User: How can a small helical protein grip a site that mixes exposed hydrophobic side chains with charged and polar ones? The target is a bacterial heat shock protein of the Hsp20 family.

Target: MSITTWNPWRELETMRERVDRLFSELARWRGGEELGIPIDLQETDDALIVRASLPGFRPEDISVEIRQGVLTIRAETKEEREETKGTWHIRERRVGSAYRAITLPVPVREDEAQATYQHGVLEIRIPKAEAAERRRIPVQVRS

Starting minibinder: MGPRLSRFRSFALGEFRREVRRIKKVEDLRLMDRLLWNLPAEFVQLASDALAEVLASGSVEAFLIFRAVFQDGADRLTDAREQWKRRARAQ

Expert: It has to cover the greasy patches while leaving polar groups a partner or access to water. The starting design relies mostly on its third helix, which touches the target's helical residues L12, V19 and F23 and strand residues T72, A101 and T103. All structures and binding effects here come from computation, not measurement.

User: What does the first step, W37E with D72L, do?

Expert: Predicted binding is much weaker, and no reliable binding arrangement emerges. The binder's D72 hydrogen-bonds to target T103, which leucine cannot do, while W37 in helix 2 has no steady contact initially. Either edit could be responsible. The starting design remains the baseline, the best so far.

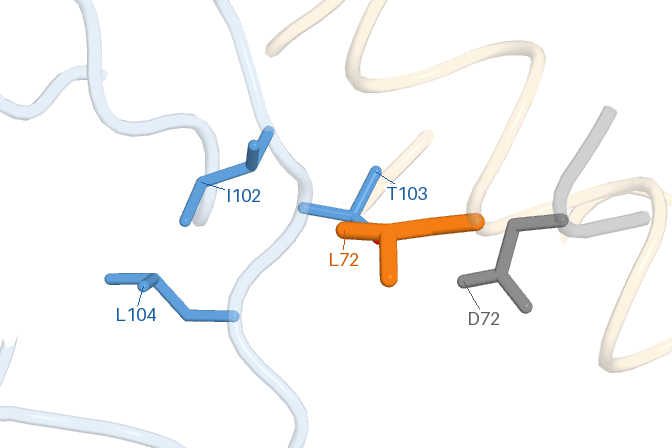
D72L on the earlier pose near target I102, T103 and L104, with the old side chain gray, the new one orange and target residues blue. Only one of the repeated predictions is pictured each time, with dashes for its possible hydrogen bonds; some don't hold up in repeat predictions, and the text doesn't count them.

User: And F11V with R22E, in helix 1?

Expert: Predicted affinity is essentially unchanged. The binder's V11 gains contact with target W29, and E22 forms a salt bridge with target R18, which the old arginine only grazes. The charges are complementary, but the pair brings no net benefit and is dropped.

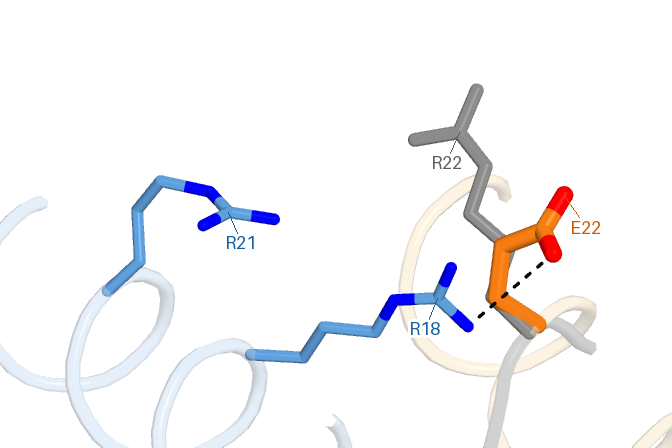
R22E beside target R18 and R21.

User: What about P40A with Q83E?

Expert: Predicted affinity increases greatly, making this the new baseline. The binder shifts, and A40 in helix 2 rests against target P8 and W9, where proline has no steady contact. Binder R9 also reaches target Q68 and V70. Position 83 stays clear of the target, so relieving proline's backbone constraint is a plausible cause, though the edits come together.

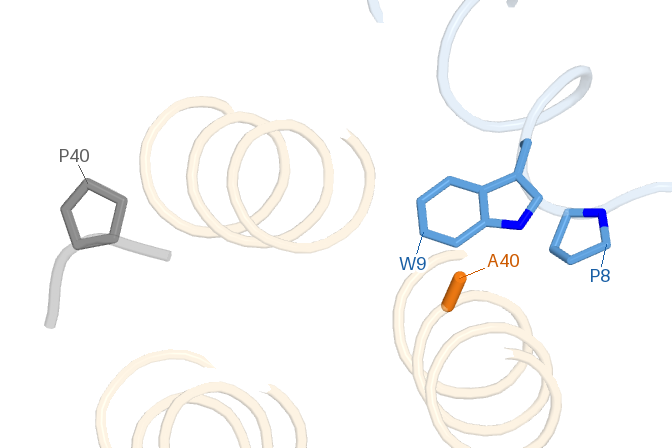
P40A near target P8 and W9, with the old binder laid onto the new pose.

User: Does L46R in helix 2 matter?

Expert: The modelled interaction stays about the same. In the shifted pose, neither leucine nor arginine steadily touches the target, which probably explains the tolerance. The baseline keeps leucine.

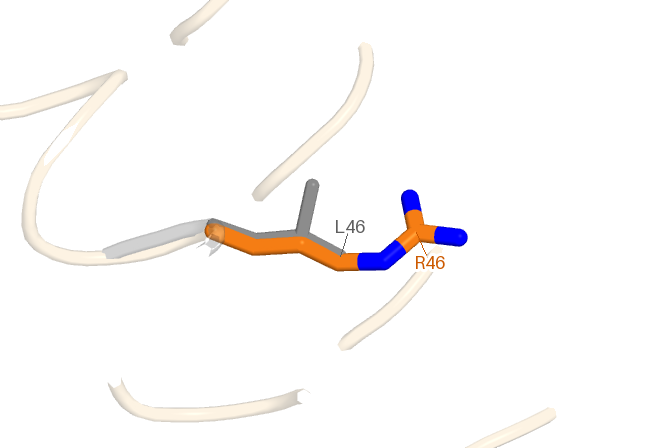
L46R, with no target residue near enough to draw.

User: How do E61K and A68L fare in helix 3?

Expert: Predicted binding is weaker, so neither is kept. Binder E61 forms a salt bridge with target R74 and a hydrogen bond with Y99, while binder A68 fits against target A101 and I102. Both replacements lose these contacts as the pose moves. Charge reversal, crowding by leucine or both could be responsible.

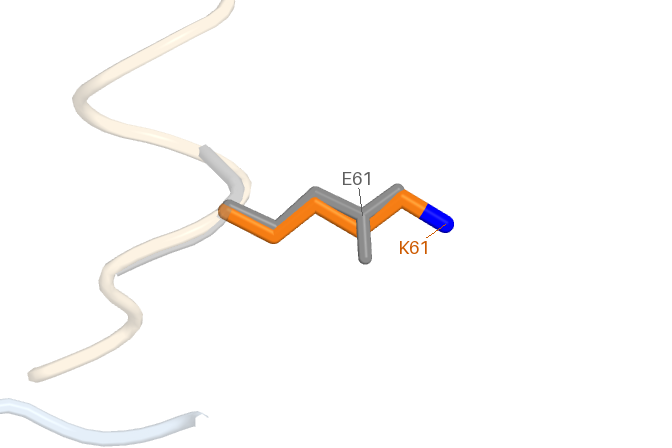
E61K, with the old binder laid onto the new pose and no target residue in range.

User: What happens with R17V and R67F?

Expert: Predicted affinity decreases sharply, and the baseline stands. Valine removes the hydrogen bond from binder R17 to the backbone of target L104. Binder F67 still lies against target V19 and F23, but binder F63 loses V19 and binder D72 loses its bond to target T103. The two edits' effects cannot be separated.

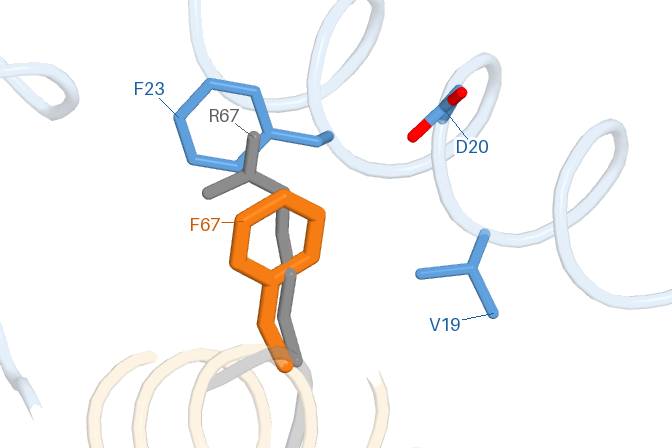
R67F beside target V19, D20 and F23.

User: Suppose the baseline gets A40S and E83Q?

Expert: There is little change in predicted binding, and neither edit is adopted. Binder S40 keeps target W9 but loses P8, and position 83 remains out of contact. Restoring glutamine without an evident cost suggests that the earlier gain comes mainly from replacing proline with a small residue.

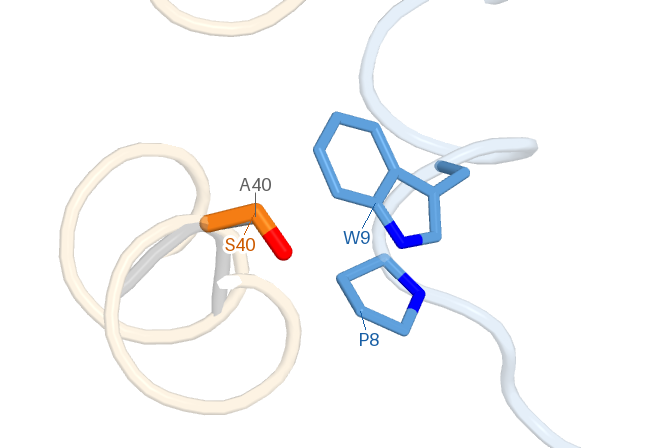
A40S beside target P8 and W9.

User: What does R9I do in helix 1?

Expert: The modelled interaction gets stronger, and I9 joins the baseline. Isoleucine gives up arginine's hydrogen bond to target Q68 and its contact with V70, but still leans on Q68. Binder S6 now hydrogen-bonds to Q68. A shorter, neutral side chain may let the helix settle better near the target's positive R67.

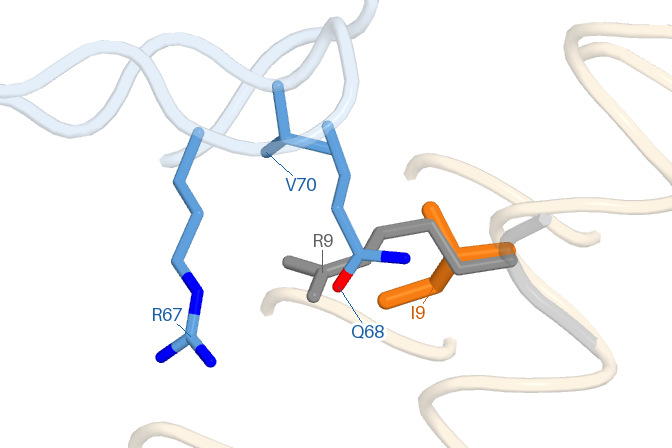
R9I among target R67, Q68 and V70.

User: And F43M in helix 2?

Expert: Predicted affinity holds roughly steady. Methionine loses the ring's contact with target L12, while binder V44 picks up target E11. Other binder residues also cover L12, perhaps making this contact dispensable. F43 stays.

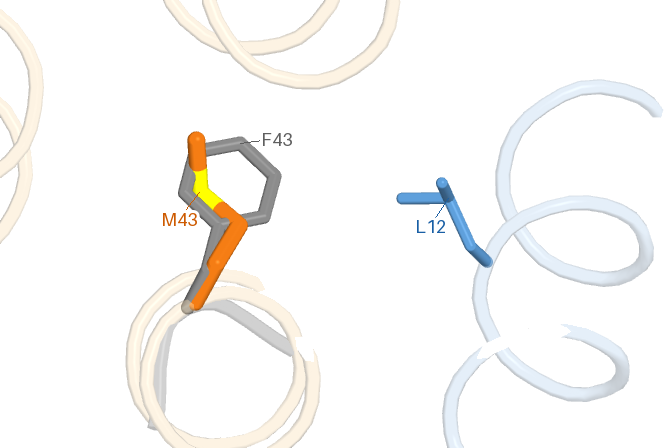
F43M near target L12.

User: How about I65R in helix 3?

Expert: Predicted binding is far weaker, so the edit is discarded. Binder I65 sits against target V70 and T72. Arginine keeps V70 and hydrogen-bonds to the backbone of target R67, but loses T72 and brings its charge near that same arginine. Poorer fit and repulsion may both contribute.

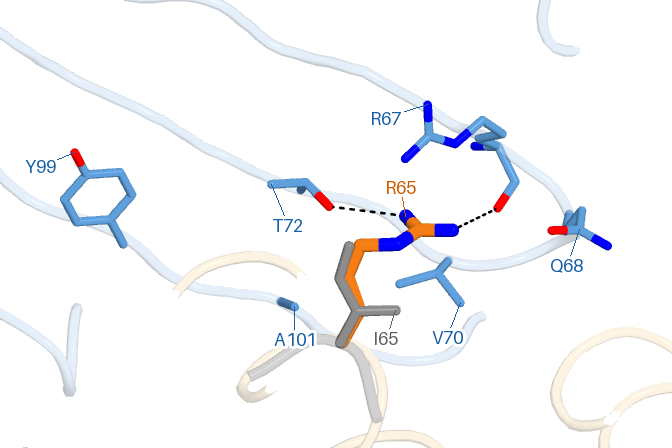
I65R near target R67, V70 and T72.

User: What follows from A74I, further along that helix?

Expert: The modelled interaction is about as strong as before. Isoleucine presses against target R16, but alanine's contact with L12 and backbone hydrogen bond to R16 disappear, as does binder D75's salt bridge to R16. New packing may offset those losses. The baseline retains alanine.

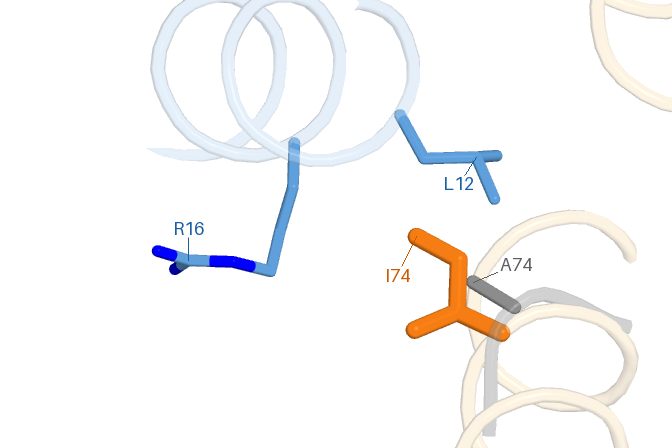
A74I beside target L12 and R16.

User: And R67E together with V69I?

Expert: The modelled interaction gets much weaker, and both are set aside. Binder E67 still touches target V19 and F23, and binder I69 adds target V70 to its T103 contact. However, the binder's F63 again loses target V19, and its D72 loses the T103 bond. Both pairs that replace binder R67 share these losses, hinting that it helps seat helix 3, though it is never edited alone.

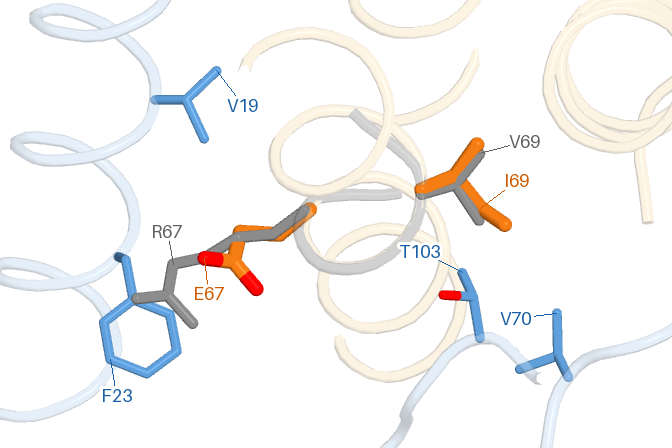
R67E and V69I with target V19, F23, V70 and T103.

User: What about I65K with R81K?

Expert: Predicted affinity decreases steeply, leaving the baseline in place. Binder K81 preserves the contact with target W9, but K65 loses target V70 and T72. The pose shifts, and binder S6 and I9 leave target Q68. Given the I65R result, position 65 is the likelier cause.

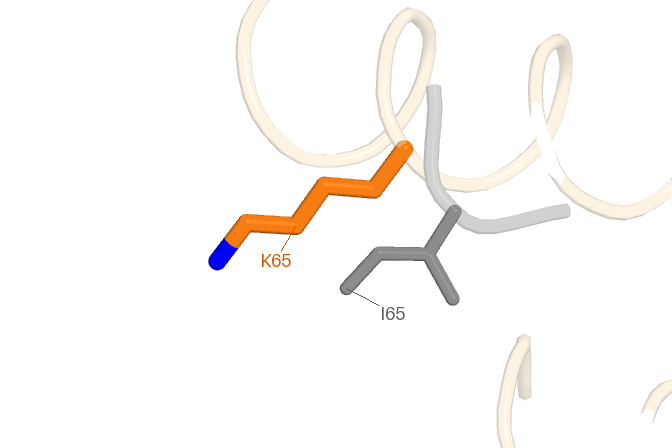
I65K, with the old binder laid onto the new pose and no target residue close enough to show.

User: Does A41K in helix 2 change anything?

Expert: Predicted binding barely moves, and alanine stays. Both side chains touch target W6 and P8, so lysine's hydrocarbon stem may supply the contact while its charge remains in water.

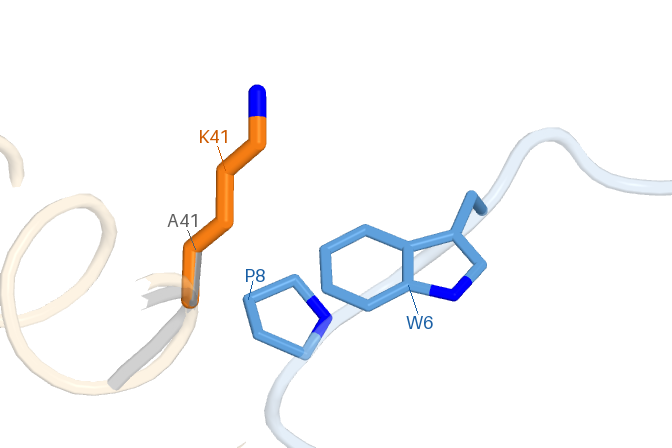
A41K beside target W6 and P8.

User: And L13A in helix 1?

Expert: Predicted affinity decreases, so leucine is retained. Binder L13 reaches target G69 and T103, whereas alanine only brushes Q68. Hydrogen bonds from binder D72 and the S6 backbone also vanish, suggesting that leucine's bulk supports neighbouring polar contacts.

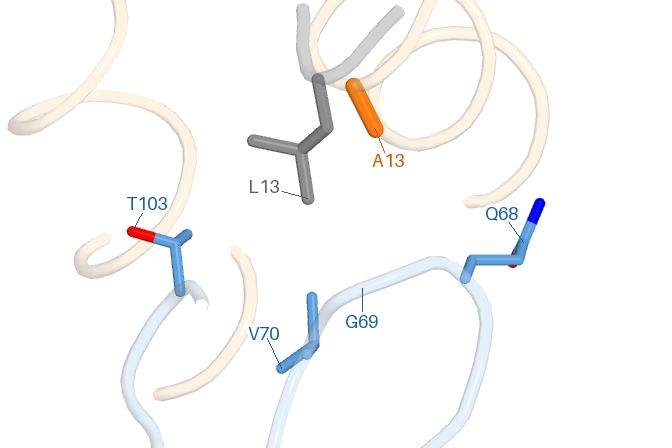
L13A near target Q68, G69, V70 and T103.

User: How does I65Y fare?

Expert: Predicted binding is much weaker, and isoleucine stays. Like arginine, tyrosine keeps target V70 and bonds to the backbone of target R67, but loses T72. Since tyrosine is neutral, charge alone cannot explain this position. All three replacements are longer and more polar, so a compact hydrophobic fit probably matters.

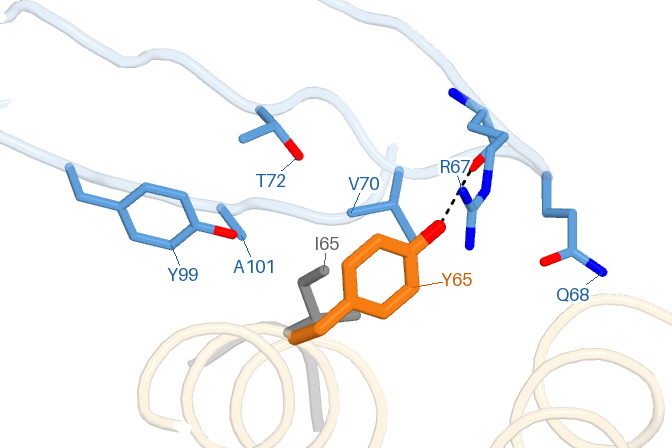
I65Y near target R67, V70 and T72.

User: Which design comes out best overall?

Expert: The one carrying R9I, P40A and Q83E, whose predicted binding is far stronger than the starting design's.

Final minibinder: MGPRLSRFISFALGEFRREVRRIKKVEDLRLMDRLLWNLAAEFVQLASDALAEVLASGSVEAFLIFRAVFQDGADRLTDAREEWKRRARAQ

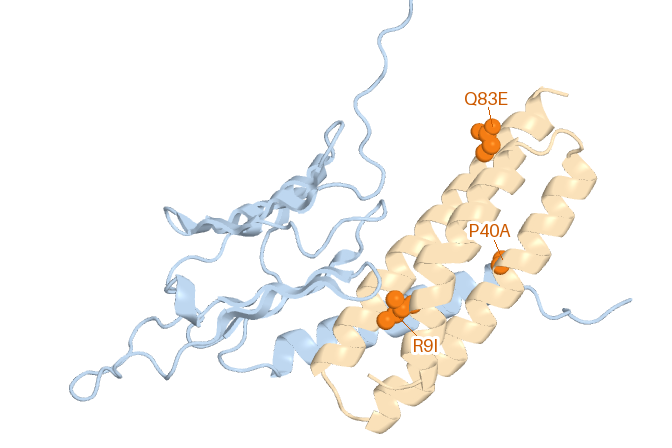
The final complex, with the target pale blue, the binder pale orange and the changed side chains as orange spheres.

User: So what does this target want from a binder?

Expert: The predictions favor a hydrophobic face on helix 3. Binder F63, L64 and F70, none of them edited, cover the target's helical patch from L12 to L26, while compact I65 meets target V70 and T72. In helix 2, they favor a small residue at 40, alanine or serine, against target W9. In helix 1, isoleucine beats arginine at 9, and leucine beats alanine at 13.

Evidence from paired edits also supports keeping the binder's small A68, its W37 and R67, and its polar partners: E61 for target R74, D72 for target T103 and R17 for the target's L104 backbone. Binder positions 41, 43, 46 and 74 tolerate the replacements tried. The predictions argue against proline at 40, long polar or charged side chains at 65, and trading a snug fit for an extra hydrogen bond there.